Biochemist: Which surface does this nanobody cover on its target, a DUF4254 domain-containing protein from Saccharopolyspora?

The target sequence is MSWTDHYQRQAAIRTVLDDAHRDPASALTTVPTPFTDRAQLLRALHYKWSQVLTGHLEAAVADSASTEDGHVQAVTAAHQRAAATCPALRALLDHHRDDPALRECLQREQQLLALTAGLAEPDEPTPEITRVGSALQQLLRSGRPEPERPRTRPFGQLRKLIPSR

The starting nanobody is EVQLVESGGGLVQAGGFLRLSCELRGSIFLLSYIAWFRQAPGKEREFVAGMSLGPDYAEFVKGRFTISRDNAKSTVYLQMSSLKPEDTAIYFCARKRGYYPSISPSDYDYWGRGTQVTVSS

This is the structural model for those sequences.
């Protein structure tokens, strides 16, 4: 990627994030040049987030105590600090979290979070690492320390958001 | 300081195999994306394969090369098989922060010195 292309992409991202600051739901209705489609733009936005997140995780791991409880707390704090650094970006990505363009990106992030928090080991099967990371990612997004969901969830539902009538 | 130490290059006949190693020092291995690039004489560096938790491969080498990791040694390996004279190049290990793959050399912040692979006819 040339310096001209890099500069154009950064300027377009800045415009999108300015729009998202006012309204995350409408920020991607137009895909600005040089992006060719919404999927490309979403992946570039997630890439920007990933650099911020990883920087905060590196700092947190370097500073944390060696206790296992400290690792989850350090990752949680690092994620909160990263989100606070770029709140419009975080809000925009949260709004589009179910977009297929982000699926692989989010899986990689889920794996990173699980491993960094010490909730999984690198030698475990990748789908298991991903599932643990997905649970942690949902907790970080909601701000809740632990979901209250039952052992069995016949509906697979969020609590009481879909009445069974 | 971050360092990448490559080893395992050498001279091999066509159809042979080699195993390249890249050890990451001075950075957190789990938070690093490690990739192999190659540069033949008179050509630009090109992405070969990369590794975070899972592998990524360039189309031209998929099926012949396998990338793997050893977390205890903070090392990434490139197992090269069915080698062809066209694979002759200097192979560089490179690192970038995070988990995102990239085929662009400019996205990588640290580079090894490179290891020569020569495949004779």
């Amino acid at each position: 990627m040339s310096w001209t292309d890099h500069y154009q992409r950064q300027a377009a991202i800045r415009t999108v994030l300015d729009d998202a600051h006012r309204d995350p739901a409408s920020a991607l209705t137009t895909v600005p040049t040089p992006f060719t489609d919404r999927a490309q733009l979403l992946r570039a936005l997630h890439y920007k987030w990933s650099q911020v997140l990883t920087g905060h995780l590196e700092a947190a791991v370097a500073d944390s105590a060696s206790t296992e409880d400290g690792h989850v707390q350090a990752v949680t704090a690092a994620h909160q600090r990263a989100a606070a650094t770029c709140p419009a970006l975080r809000a925009l990505l949260d709004h589009h979290r179910d977009d297929p363009a982000l699926r692989e990106c989010l899986q990689r992030e889920q794996q990173l979070l699980a491993l960094t928090a010490g909730l999984a080991e690198p030698d475990e099967p990748t789908p298991e690492i991903t599932r643990v990371g997905s649970a942690l990612q949902q907790l970080l997004r909601s701000g809740r320390p632990e979901p209250e969901r039952p052992r069995t969830r016949p509906f697979g539902q969020l609590r009481k958001l879909i009445p069974s009538r | 300081e971050v360092q990448l130490v490559e080893s395992g290059g050498g001279l091999v006949q066509a159809g042979g195999f080699l195993r390249l190693s890249c050890e990451l020092r001075g950075s957190i291995f789990l938070l690093s994306y490690i990739a192999w690039f190659r540069q033949a004489p008179g050509k630009e560096r090109e992405f070969v394969a990369g590794m975070s938790l899972g592998p990524d491969y360039a189309e031209f080498v998929k099926g012949r090369f396998t990338i793997s990791r050893d977390n205890a040694k903070s090392t990434v390996y490139l197992q090269m098989s069915s080698l062809k004279p066209e694979d002759t190049a200097i192979y560089f290990c490179a690192r970038k922060r995070g988990y995102y793959p990239s085929i662009s050399p400019s996205d990588y912040d640290y580079w090894g010195r490179g290891t020569q692979v020569t495949v004779s006819s």

Structural biologist: A largely helical face, including target Tyr47, Glu58, Arg108 and Leu112. Numbering is sequential along each chain, with no antibody scheme. Structures and outcomes alike are computed predictions, not measurements. Each mutant is compared with the working design, the best nanobody so far.

Biochemist: What does the nanobody mutation Arg97→Gln in CDR3 do?

Structural biologist: Predicted affinity is essentially unchanged, so arginine stays. A hydrogen bond replaces the salt bridge to target Glu58, and packing on target Thr54 persists, suggesting the charge is dispensable.

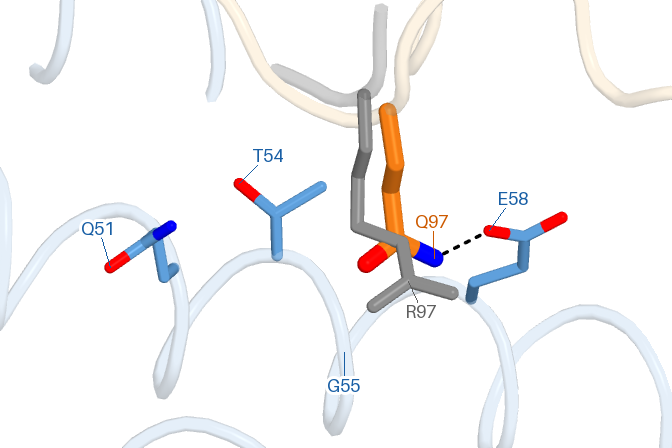
Arg97→Gln near target Thr54 and Glu58, with the old side chain gray, the new one orange and target residues blue. Only one of the repeated predictions is pictured each time, with dashes for its possible hydrogen bonds; the text goes by what most predictions agree on, which may be fewer bonds.

Biochemist: And Gly54→Asn/Tyr100→Gly?

Structural biologist: Predicted affinity increases greatly, and this becomes the working design. In CDR2, Asn54 gains a hydrogen bond to target Gln111. In CDR3, glycine gives up tyrosine's contacts with target His46, Tyr47, Ser50 and Cys105. The pose shifts, and this mutant alone cannot divide the credit.

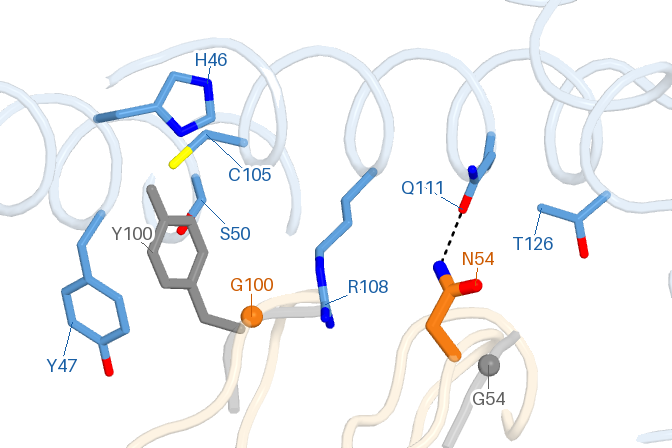
Gly54→Asn/Tyr100→Gly with target His46, Tyr47 and Gln111.

Biochemist: What about Leu30→Gly/Leu31→Val in CDR1?

Structural biologist: It is far less likely to bind, by the model. Position 30 had little contact to lose, but Leu31 lay against target Leu57, Glu58 and Leu112, and valine reaches only Leu112. The pose moves too, perhaps for want of hydrophobic support.

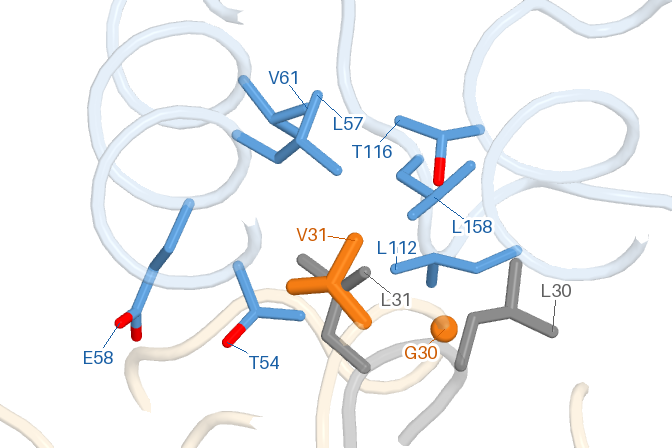
Leu30→Gly/Leu31→Val with target Leu57, Glu58 and Leu112.

Biochemist: Next door, Phe29→Met?

Structural biologist: Predicted affinity decreases. Neither side chain touches the target consistently, so direct contacts don't explain it. Framework Asn71 leaves target Pro122, hinting at an indirect effect.

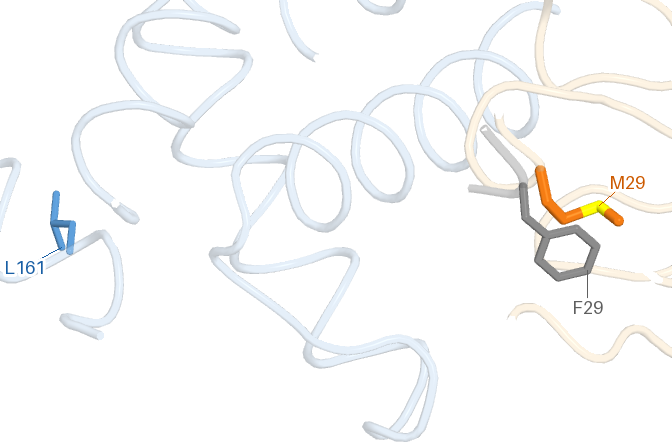
Phe29→Met near target Leu161.

Biochemist: What happens with Gly100→Tyr?

Structural biologist: It scores far below the working design, although tyrosine recovers its packing and hydrogen bonds at target His46 and Tyr47. Since Asn54 is still present, removing this ring probably drove much of the earlier gain. Its bulk may carry a cost the contacts don't show.

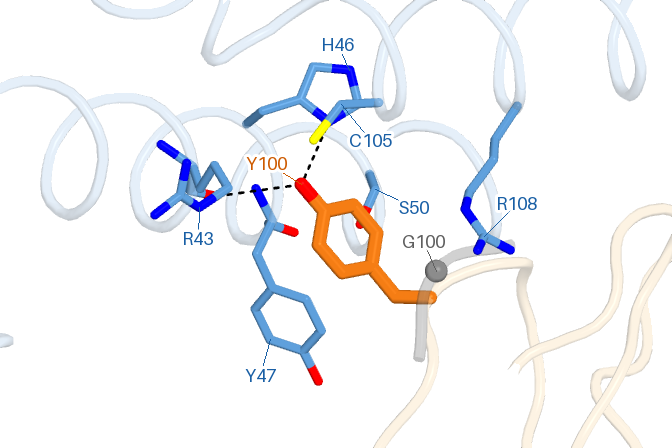
Gly100→Tyr among target His46, Tyr47, Ser50 and Cys105.

Biochemist: How about Leu31→Phe/Tyr33→Ser/Arg97→Tyr/Asp107→Gly?

Structural biologist: Predicted affinity is much lower, and the model cannot place the nanobody reliably. Leu31 and Arg97 both met target Glu58, whereas Tyr33 and Asp107 only grazed the surface. Two new rings might crowd that spot, but no single mutation can be blamed.

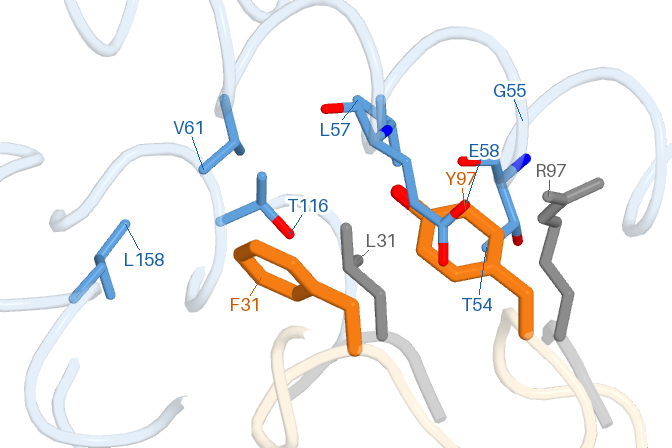
Leu31→Phe/Arg97→Tyr laid onto the earlier design's pose, near target Thr54, Leu57 and Glu58.

Biochemist: And Asp56→Leu/Lys96→Met/Tyr99→Thr/Asp107→Phe?

Structural biologist: The set is computed to be unfavorable. Met96 and Phe107 settle against target Tyr47, but Leu56 loses the salt bridge to target Arg108, and Thr99 lacks tyrosine's hydrogen bond to target Glu109. The added hydrophobic contact apparently doesn't compensate.

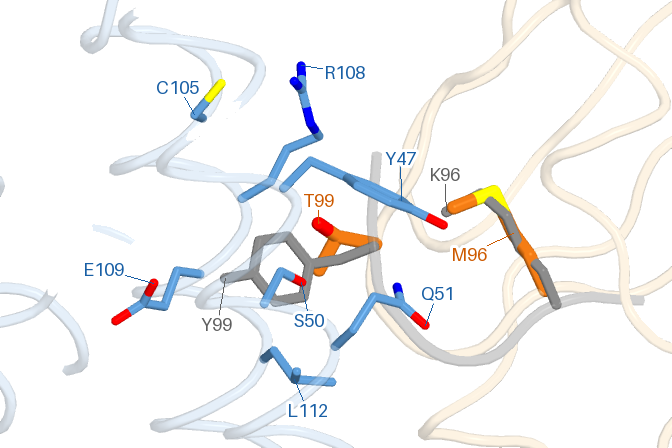
Lys96→Met/Tyr99→Thr with target Tyr47, Arg108 and Glu109.

Biochemist: What does Ser27→Phe/Arg95→Ile do?

Structural biologist: Predicted affinity decreases. Phe27 merely brushes the target's tail, while Ile95, at the base of CDR3, loses arginine's salt bridge to target Glu58. Leaving that carboxylate with one less partner is a plausible cause.

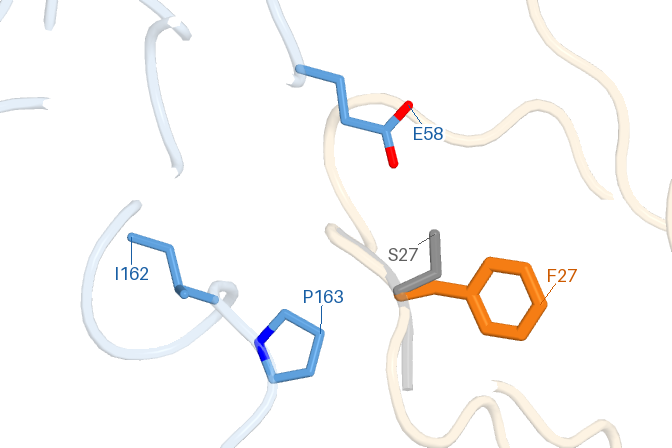
Ser27→Phe with target Glu58, Ile162 and Pro163.

Biochemist: And Ser27→Met/Tyr99→Leu?

Structural biologist: This mutant is much less likely to bind, by the model. Met27, like serine, hardly meets target Glu58. Leu99 keeps much of tyrosine's packing but loses target His46 and the hydrogen bonds to target Arg108 and Glu109. Those losses may matter, though the mutations aren't separated.

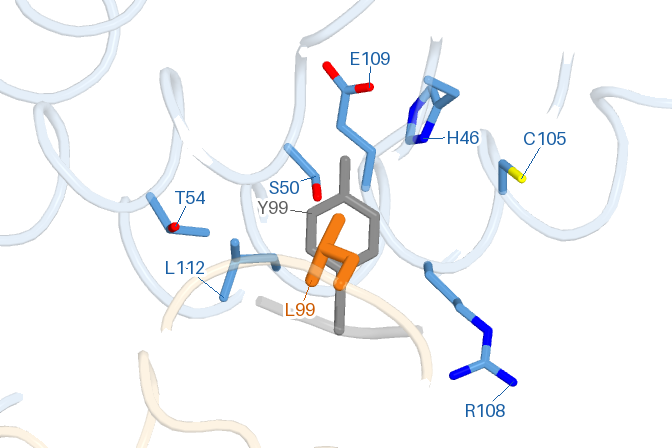
Tyr99→Leu among target His46, Arg108, Glu109 and Leu112.

Biochemist: What of Ser27→Trp/Ile28→Tyr/Asp56→Tyr/Asp107→Asn?

Structural biologist: It scores far below the working design, with no dependable binding arrangement. Ile28 had rested on target Glu58 and Val61, and Asp56 had paired with target Arg108. Bulk in CDR1 or the lost charge could contribute, but the new contacts are unknown.

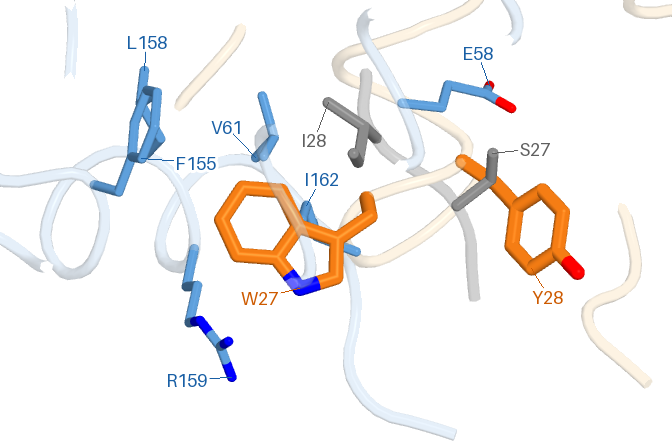
Ser27→Trp/Ile28→Tyr laid onto the earlier design's pose, near target Glu58, Val61 and Leu158.

Biochemist: How does Gly26→Thr/Arg97→Ile fare?

Structural biologist: Predicted affinity decreases sharply. Position 26 makes no lasting contact either way. Ile97 touches target Thr54 and Glu58 but loses the salt bridge and a backbone hydrogen bond to target Gln51. Glutamine managed without the charge, so isoleucine's branching or the lost glycine may be responsible.

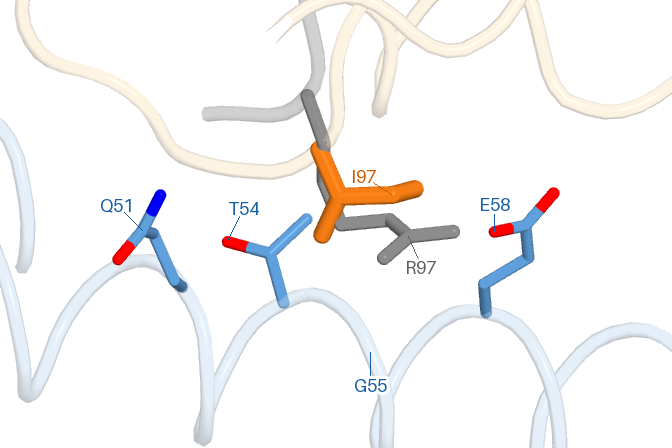
Arg97→Ile with target Gln51, Thr54 and Glu58.

Biochemist: And Tyr99→Gly/Gly100→Pro?

Structural biologist: It scores about level with the working design and isn't adopted. Tyrosine's extensive contacts vanish, but Pro100 meets target Tyr47, nanobody Pro101 meets target Arg108, and nanobody Gly98 hydrogen-bonds to target Thr54. The loop seems able to compensate, so Tyr99 isn't indispensable.

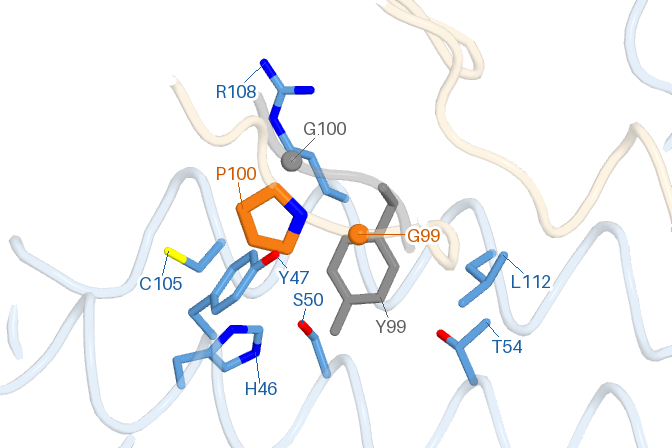
Tyr99→Gly/Gly100→Pro with target Tyr47, Thr54 and Arg108.

Biochemist: What about Gly100→Gln?

Structural biologist: Predicted affinity is higher, and this becomes the working design. Where glycine only skimmed target Arg108, glutamine hydrogen-bonds to target His46 and lies against target Tyr47 and Cys105. Tyrosine made similar contacts, so the advantage may lie in a slimmer, more flexible side chain.

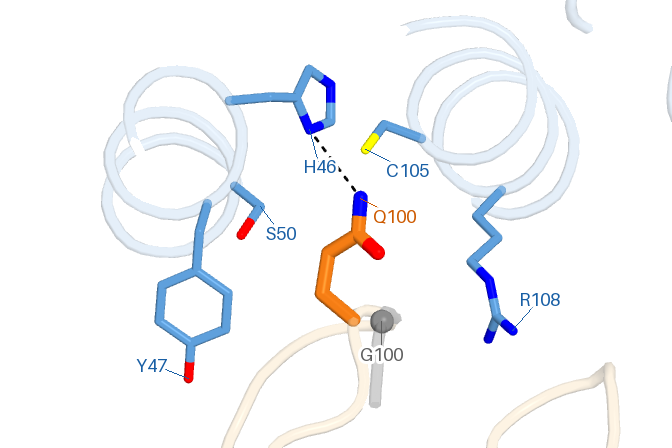
Gly100→Gln with target His46, Tyr47 and Cys105.

Biochemist: And Leu30→Gln/Arg97→Gln?

Structural biologist: The pair is computed to be unfavorable. Gln97 again hydrogen-bonds to target Glu58, while Gln30 loses the packing that leucine now makes on target Leu115. Since Arg97→Gln was neutral earlier, the likelier cost is a polar group beside that hydrophobic patch.

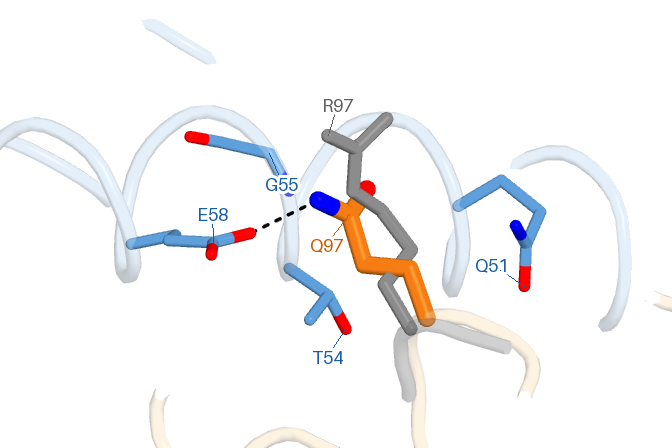
Arg97→Gln with target Gln51, Gly55 and Glu58.

Biochemist: What comes of Asp56→Tyr/Gly98→Ser?

Structural biologist: Predicted affinity is lower. Ser98 gains a hydrogen bond to target Ser50, but its neighbors lose backbone bonds to target Gln51 and Arg108. Tyr56 also gives up the Arg108 salt bridge. Either loss could outweigh the gain.

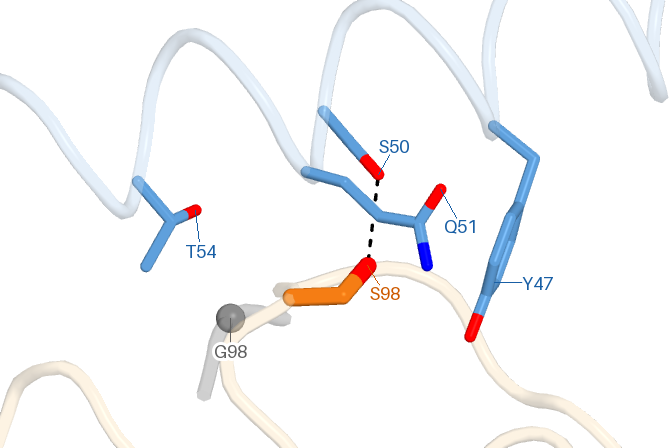
Gly98→Ser with target Tyr47, Ser50 and Gln51.

Biochemist: And Lys96→Gly/Arg97→Leu/Gln100→Gly/Ser106→Glu?

Structural biologist: It scores above the working design and replaces it. Gly96 and Gly100 give up packing on target Tyr47. Leu97 drops the salt bridge but sits against target Thr54 with a backbone hydrogen bond. Glu106 newly reaches target His6, nanobody Ile103 meets target Met1, and nanobody Ser27 hydrogen-bonds to target Glu58. CDR3 may fit better overall, but no mutation can be credited individually.

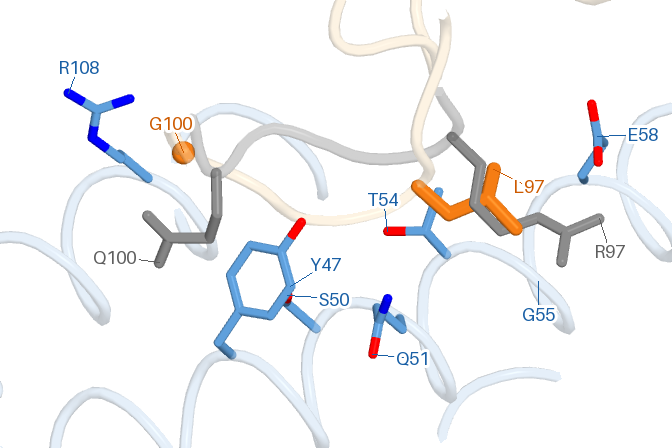
Arg97→Leu/Gln100→Gly with target Tyr47, Thr54 and Glu58.

Biochemist: What about Leu31→Ile/Tyr33→Ala/Leu53→Arg/Asp107→Ala?

Structural biologist: Predicted affinity decreases steeply. Ile31 loses target Leu57 and Thr116, Ala33 makes no regular contact, and Ala107 loosens from target Tyr47. Arg53 leaves target Gln111 to hydrogen-bond around target Thr126, while the bonds from nanobody Asn54 and Asp56 disappear. Several anchors seem to weaken together.

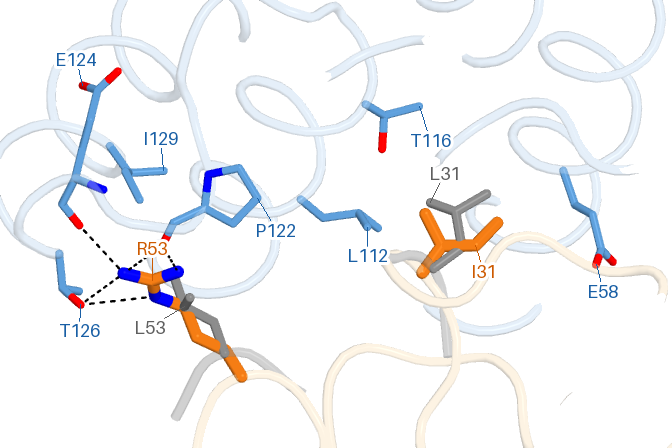
Leu31→Ile/Leu53→Arg with target Leu112, Thr116 and Thr126.

Biochemist: So which design is best overall?

Structural biologist: The one carrying Gly54→Asn/Lys96→Gly/Arg97→Leu/Tyr100→Gly/Ser106→Glu. Its predicted affinity is far above the starting nanobody's, and its interface is modeled with confidence.

Its sequence is EVQLVESGGGLVQAGGFLRLSCELRGSIFLLSYIAWFRQAPGKEREFVAGMSLNPDYAEFVKGRFTISRDNAKSTVYLQMSSLKPEDTAIYFCARGLGYGPSISPEDYDYWGRGTQVTVSS

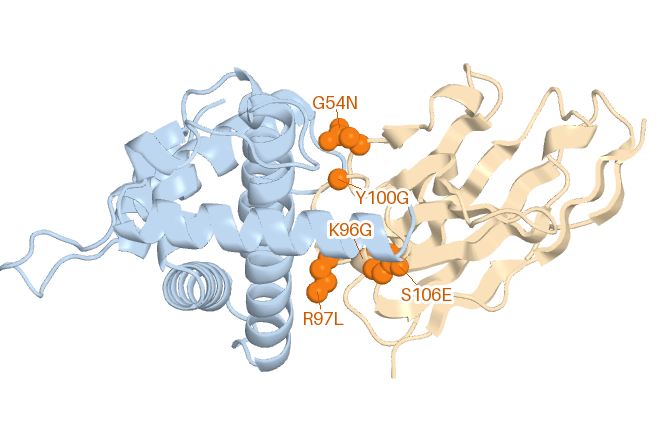
The whole final complex, target pale blue and nanobody pale orange, with side chains that differ from the start as orange spheres.

Biochemist: What does this target want from a binder?

Structural biologist: The predictions favor aliphatic side chains at nanobody positions 28, 30 and 31, covering target Val61, Leu115, Leu57 and Leu112. They favor complementary charges too, with nanobody Arg95 against target Glu58 and nanobody Asp56 against target Arg108. Nanobody Leu53 and Asn54 meet target Gln111. Most of this evidence comes from combined mutations.

In CDR3, Tyr99 spans target His46 to Leu112, although a glycine-proline pair at 99 and 100 does about as well. Position 97 needs no positive charge, taking glutamine or, alongside other changes, leucine. Position 100 suits glycine or glutamine, and the loop's far end reaches target Met1 and His6.

The predictions argue against tyrosine at 100 and methionine at 29, and less directly against bulky additions to CDR1, replacing Leu31, or trading the salt bridges at 56 and 95 for hydrophobic side chains. More contacts alone don't ensure higher predicted affinity.